Researcher: The target is the eukaryotic large ribosomal subunit protein eL30, and the binder is a 79-residue minibinder.

Target sequence: MAPVKSQESINQKLALVIKSGKYTLGYKSTVKSLRQGKSKLIIIAANTPVLRKSELEYYAMLSKTKVYYFQGGNNELGTAVGKLFRVGVVSILEAGDSDILTTLA

Starting design: QEEEEEEEEEDEAEIAFLRAVDRLLEDLGPERRRRYRRIFRRFFRRRKAAGVDPFDAFEAFIEILEAILEEEEEEEEEQ

Folding the sequences together gives this model.
């Protein structure tokens, strides 16, 4: 069977959130979801500038939201969430059928 | 079997704020890092005491920090 903790496994869990859950992409909408207390997990691309990464980490702490550091850049994260553009941060509001929150939380 | 929570003088928000300050200032020399850290700790505490929303306080900090870093970079380059 495939490795359980590989990046490929995380990508599969993300894809299921995209299909069956609630999420938002991008810095502004992620911050909004954190302010509103709606985010359950945020995922930050590895090449996120330190300033923005620090902001996201601080906001996540304020809202008691877990942070996962994606082992790929914004190109890879964009592909993982099924987009043709770069995605620097993803906010997961509802996991749907995915076990991503129980796995990464 | 209950665990008591220990009330820190610096709450979780202040601790996280200072961690962000330390990370964002890591490229400065140790003397400047220490000086700005004290300034920003005071900044944070004043905003907290005034009841400023922590999200807004952090945004204000970032704007100030960006201006400081830009000014220092220009100063070093254009001497």
């Amino acid at each position: 069977m495939a490795p359980v903790k590989s990046q490929e496994s995380i990508n599969q869990k993300l894809a299921l959130v995209i299909k069956s859950g609630k999420y938002t992409l991008g810095y502004k909408s992620t911050v909004k979801s954190l302010r509103q207390g709606k985010s359950k997990l945020i995922i930050i691309a590895a090449n996120t500038p330190v300033l923005r990464k620090s902001e996201l980490e601080y906001y996540a702490m304020l809202s008691k939201t877990k942070v996962y550091y994606f082992q790929g850049g914004n190109n890879e994260l964009g592909t993982a969430v099924g987009k043709l553009f770069r995605v620097g941060v993803v906010s997961i509001l509802e996991a749907g059928d995915s076990d991503i929150l129980t796995t990464l939380a | 079997q209950e665990e008591e929570e220990e009330e820190e003088e610096e709450d979780e928000a202040e601790i996280a704020f200072l961690r962000a300050v330390d990370r964002l200032l890591e490229d400065l020399g140790p003397e400047r890092r220490r000086r700005y850290r004290r300034i920003f700790r005071r900044f944070f505490r004043r905003r907290k005491a005034a009841g400023v929303d922590p999200f807004d306080a952090f945004e204000a900090f970032i704007e100030i920090l960006e201006a400081i870093l830009e000014e220092e970079e220009e100063e070093e380059e254009e001497q």

How does this design sit on the target?

Modeller: All structures and binding outcomes here are computed, not measured. The binder lays helices 1 and 3 against a helical face of eL30. From helix 1, A16 meets target Y58 and M61, F17 meets target Y58, and L24 rests on target V50, L51 and S54. Binder R23 forms a salt bridge with target E57, though it also lies near the like charge of target K53.

From helix 3, P54, F55, F58, I62 and E66 cover a surface that includes target L34, L51, Y58, Y59 and L62. Binder D53, in the preceding loop, joins D56 and E59 in salt bridges to target R35.

Researcher: After A13Y, does the binder attach better than before?

Modeller: No, it is predicted to attach far less well. Binder A13, in helix 1, only grazes target Y58 and M61, and the tyrosine mutant has no reliable bound position. There may be too little room for an aromatic ring. The start remains the working design.

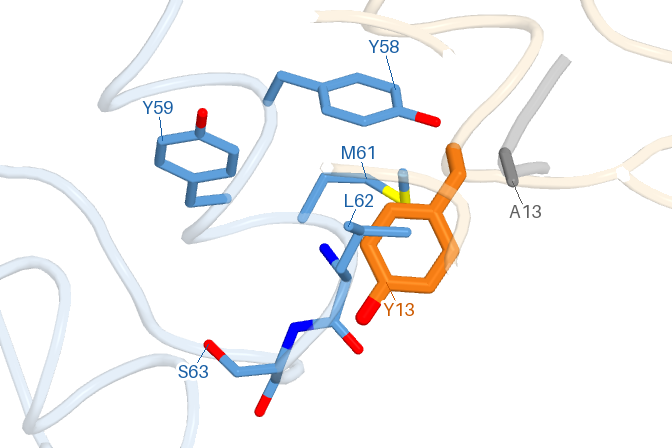
A13Y overlaid on the earlier pose near target Y58, M61 and L62, with the old side chain gray, the new one orange and target residues blue. The close-ups each come from a single predicted structure, whose polar contacts are dashed; the description keeps to bonds found in a majority of the models.

Researcher: Does F58M improve binding, or is it a liability?

Modeller: It improves predicted binding. In helix 3, methionine keeps the phenylalanine's contacts with target E55, Y58 and Y59, and the backbone of binder P54 gains a hydrogen bond to target Y58. A flexible chain may settle against the tyrosines more easily than a rigid ring. This mutant becomes the working design.

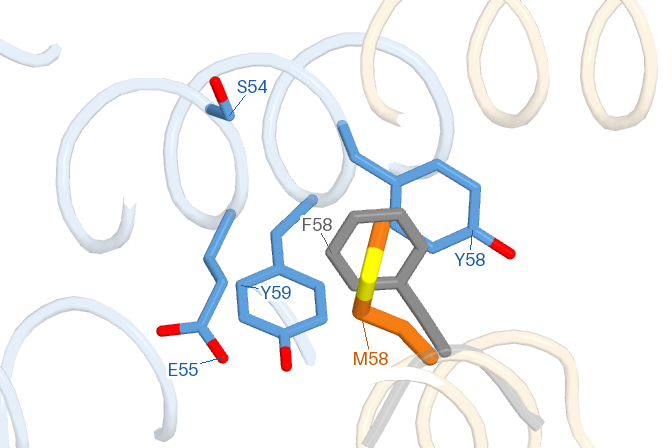
F58M beside target S54, E55, Y58 and Y59.

Researcher: How does binding shift, if at all, with A20I/K48R?

Modeller: The prediction shifts upward. Binder A20, in helix 1, hardly reaches target S54, whereas isoleucine lies against target S54, Y58 and M61. Binder position 48, in helix 2, makes no lasting target contact as lysine or arginine. Filling a gap with a larger nonpolar side chain is a plausible explanation, but neither edit appears alone. Both carry forward.

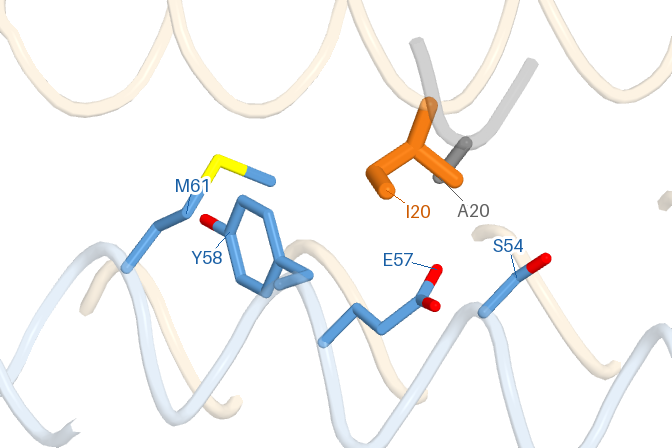
A20I beside target S54, E57, Y58 and M61.

Researcher: Is A13P deleterious to binding?

Modeller: Yes, it is predicted to be severely deleterious. Binder A13 now just brushes target Y58 and L62, and proline leaves no dependable pose. Proline lacks the backbone amide hydrogen a helix uses, so it may distort helix 1. Together with the tyrosine result, this suggests that the position suits a small, helix-friendly residue. A13 stays.

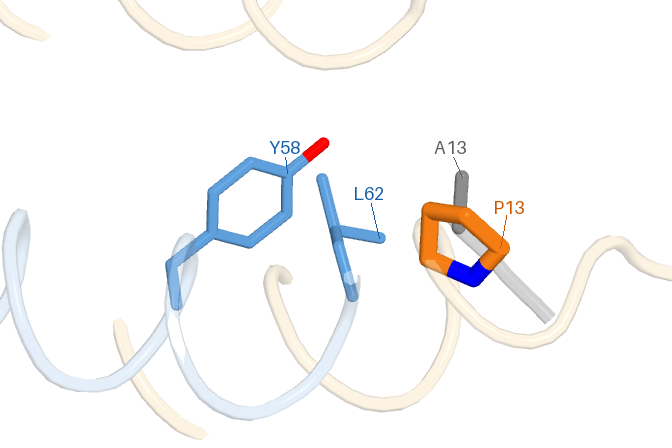
A13P overlaid on the earlier pose near target Y58 and L62.

Researcher: Does the A16G/F55W mutant attach better than the working design?

Modeller: No, its modelled attachment is much weaker. Binder A16 sits against target Y58 and M61, and binder F55 against target L34, R35, Y59 and L62, but the mutant cannot be placed with confidence. Glycine could loosen helix 1, or tryptophan could crowd its site. Neither edit is kept.

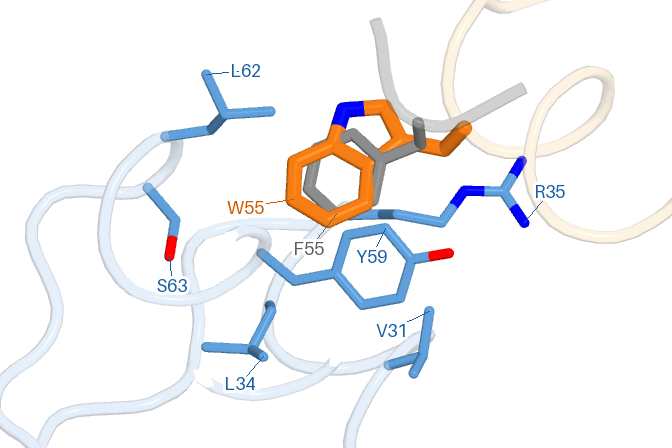
F55W among target L34, R35, Y59 and L62.

Researcher: Is F55W/I62M an improvement or a liability?

Modeller: It is a large predicted liability. Both helix 3 positions keep their partners: tryptophan meets target L34, R35, Y59 and L62, and methionine meets target L51 and E55. Elsewhere, binder F17 loses target Y58, binder I20 loses target M61, and binder E59 loses its salt bridge to target R35. The new shapes may alter how the whole binder sits. The working design stands.

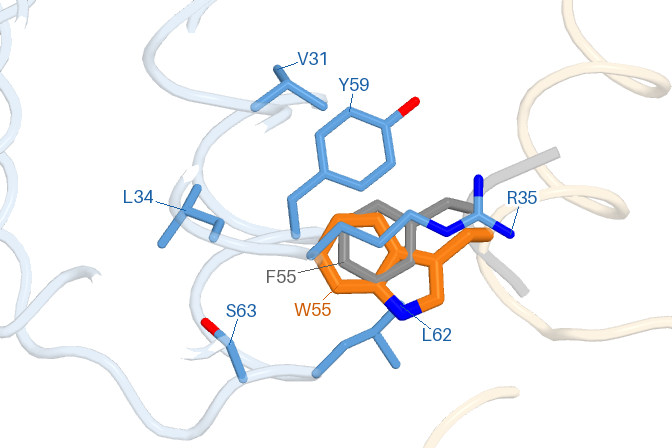
F55W with target V31, L34, R35, Y59 and L62.

Researcher: How does binding shift with I62M alone?

Modeller: Computed binding shifts sharply downward. Methionine touches target L51 and E55 as isoleucine does, yet binder I20 again loses target M61. The compact, branched isoleucine may brace the interface in a way methionine cannot, and it stays. Since this edit alone causes a large drop, the previous mutant says little about F55W itself.

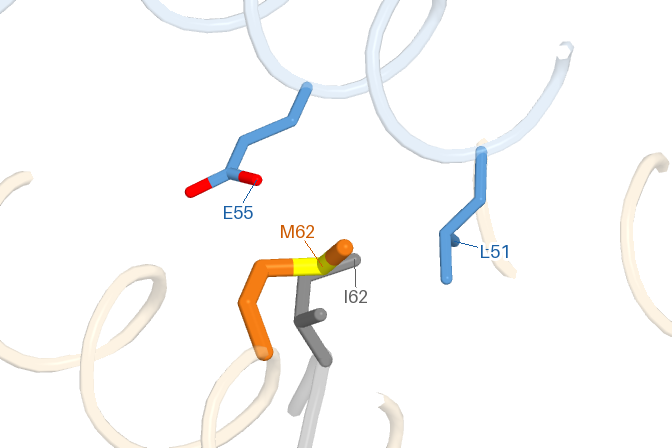
I62M beside target L51 and E55.

Researcher: Is A16G/I62L deleterious?

Modeller: Yes, strongly so in the prediction, and no trustworthy pose emerges. Glycine removes the methyl group that binder A16 sets against target Y58 and M61. Leucine moves the branch point of the side chain facing target L51 and E55. Either could spoil a close fit, and both are dropped.

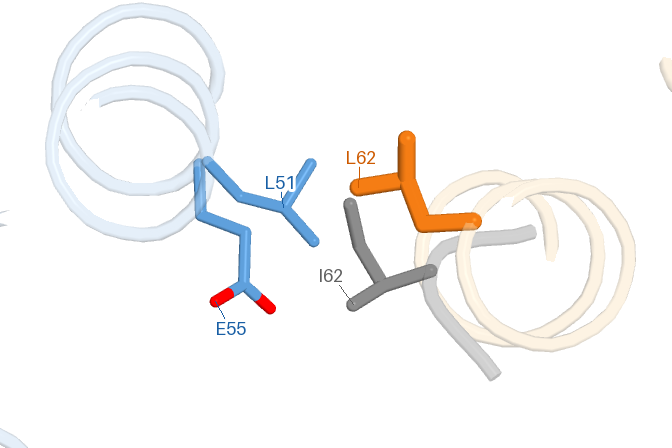
I62L overlaid on the earlier pose near target L51 and E55.

Researcher: After E72D/E76V, does the binder attach better?

Modeller: No, it is expected to attach about as before. Both positions lie toward the end of helix 3 and have no persistent target contact before or after. Binder L65 loses its contact with target L51, at no evident cost. The working design is unchanged.

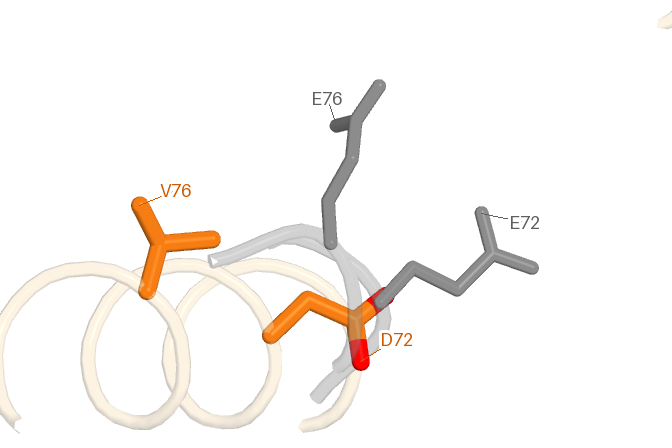
E72D/E76V with the old binder overlaid on the new pose and no target residue near enough to draw.

Researcher: Does A16Y/F55L help binding or hinder it?

Modeller: It greatly hinders predicted binding, leaving the binder's placement uncertain. Tyrosine may be too bulky where binder A16 meets target Y58 and M61. Leucine offers less surface than binder F55 to the patch around target L34, Y59 and L62. The two effects cannot be separated, and neither edit carries forward.

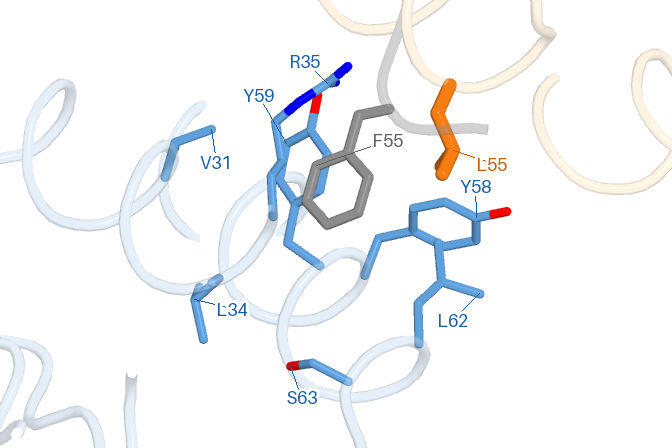
F55L among target L34, R35, Y59 and L62.

Researcher: Which way, if either, does binding move with E12R/E66L?

Modeller: It is predicted to move far downward, with no convincing bound arrangement. Binder E12, in helix 1, forms a salt bridge with target K64, so arginine would replace attraction with repulsion. Binder E66 rests on target L51, where leucine looks chemically reasonable, but its own effect is unknown. Both glutamates stay.

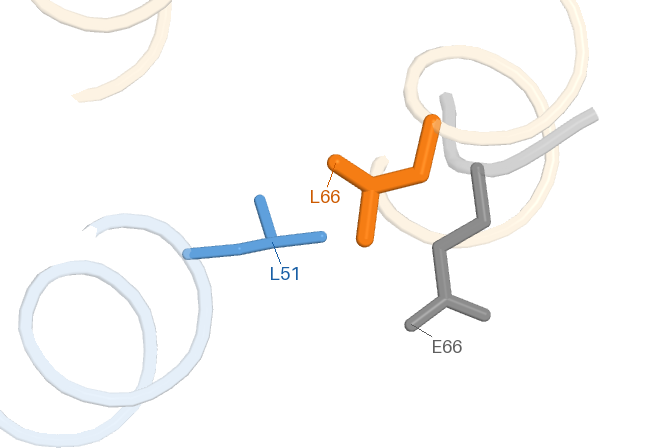
E66L overlaid on the earlier pose near target L51.

Researcher: Is L24F/M58F harmful to binding?

Modeller: Yes, the computed harm is large, and the mutant has no reliable pose. Binder L24 lies against target L51 and S54, where a ring may not fit. Binder M58, against target Y58 and Y59, reverts to the phenylalanine that was less favored earlier, although that need not explain the whole drop. Both edits are discarded.

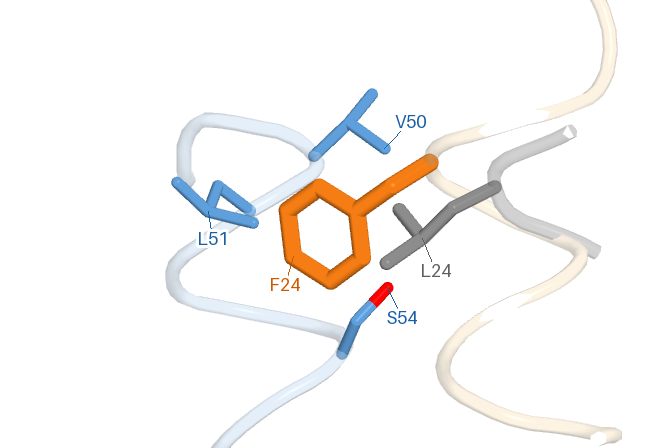
L24F overlaid on the earlier pose near target V50, L51 and S54.

Researcher: Does R23L/M58I make the binder attach better?

Modeller: No, predicted attachment is far poorer, and the new contacts cannot be assigned. Leucine cannot keep the salt bridge from binder R23 to target E57. Isoleucine branches close to the backbone and may fit target Y58 and Y59 less readily than methionine. Either could be responsible, and the working design takes neither.

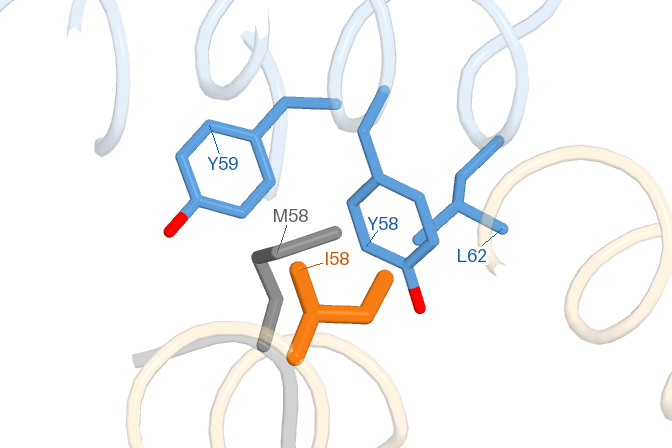
M58I overlaid on the earlier pose near target Y58, Y59 and L62.

Researcher: Does A16G/E59R improve binding, or is it a liability?

Modeller: It is modelled as a major liability, without a dependable pose. Arginine replaces the salt bridge from binder E59 to target R35 with a like charge, while glycine again removes the methyl facing target Y58 and M61. Every mutant containing A16G fares badly, but each carries a second edit, so glycine is only a suspect. Neither edit stays.

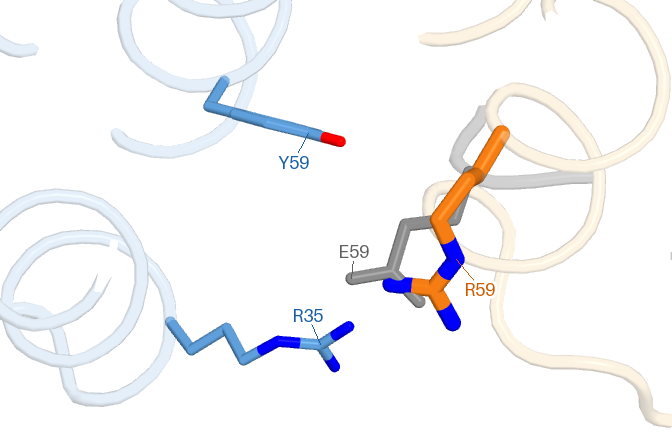
E59R overlaid on the earlier pose near target R35 and Y59.

Researcher: How does binding shift, if at all, with I39M?

Modeller: The prediction falls steeply. Binder I39, in helix 2, has no sustained contact with the target, yet the mutant cannot be placed reliably. The contacts do not explain this, though isoleucine might support the binder's own fold. I39 stays.

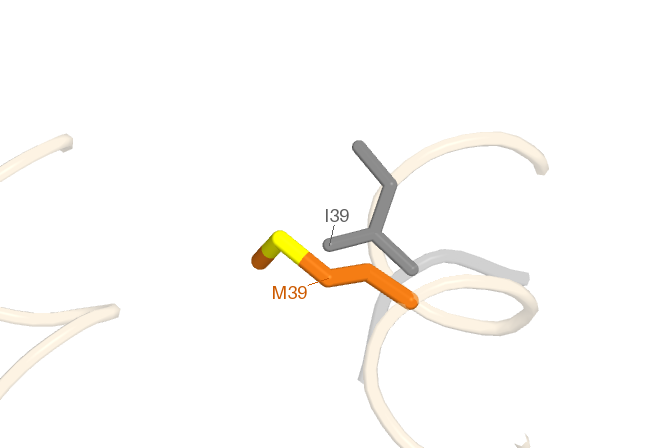
I39M overlaid on the earlier pose, with no target residue near enough to draw.

Researcher: Is E59H/A60I deleterious to binding?

Modeller: No, it is predicted to be advantageous. In helix 3, binder position 59 trades its salt bridge with target R35 for a histidine hydrogen bond to target E55. Binder position 60 has no regular target contact either way, and binder P54 loses its contact with target L62. Binder D53 and D56 still pair with target R35, which may make the glutamate dispensable. Isoleucine could also contribute within the binder, so neither edit earns the credit alone. Both join the working design.

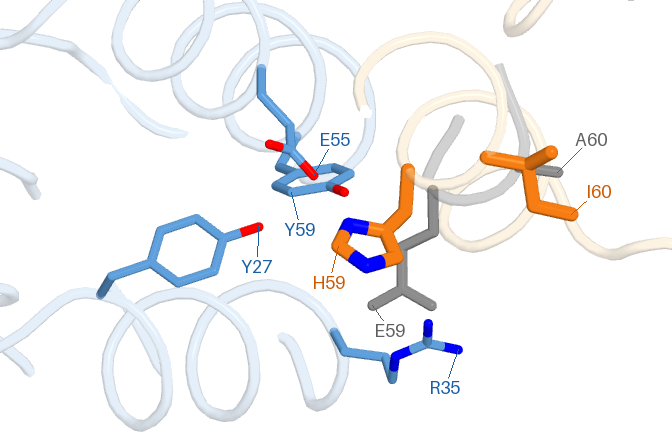
E59H/A60I near target Y27, R35, E55 and Y59.

Researcher: Which design is best overall?

Modeller: The one carrying A20I/K48R/F58M/E59H/A60I. Its predicted binding is far better than the start's, and its interface is modelled with confidence.

Final design: QEEEEEEEEEDEAEIAFLRIVDRLLEDLGPERRRRYRRIFRRFFRRRRAAGVDPFDAMHIFIEILEAILEEEEEEEEEQ

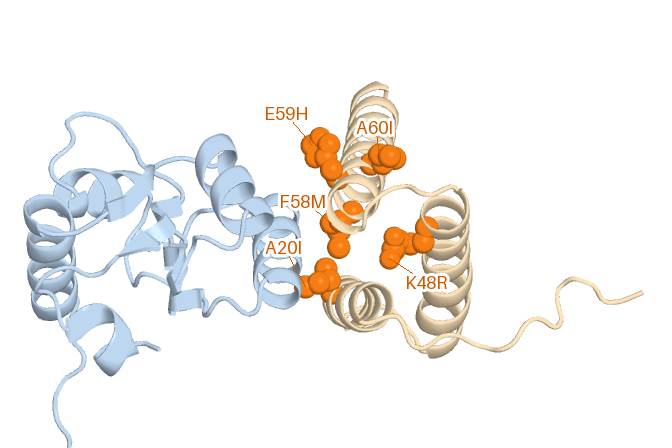
The whole final complex, with the target pale blue, the binder pale orange and side chains that differ from the start as orange spheres.

Researcher: What does this target want from a binder?

Modeller: The predictions favor closely fitted nonpolar side chains around target Y58, Y59 and M61: a small alanine at binder position 16, an aromatic ring at 17, isoleucine at 20 and flexible methionine at 58. Binder F55 covers target L34, R35, Y59 and L62, while binder L24, I62, L65 and E66 gather around target L51.

The favored design also complements the target's charges. Binder E12 pairs with target K64, binder R23 with target E57, and binder D53 and D56 with target R35. Binder H59 hydrogen-bonds to target E55, and the backbones of binder P54 and F55 do so to target Y58 and Y59, respectively.

The clearest edits to avoid are tyrosine or proline at binder position 13 and methionine at 39 or 62, so even a position with little or no target contact can matter. Resizing binder A16, L24 or F55, reversing the charge of E12 or E59, and removing that of R23 are also disfavored in the predictions, though only on the evidence of paired edits.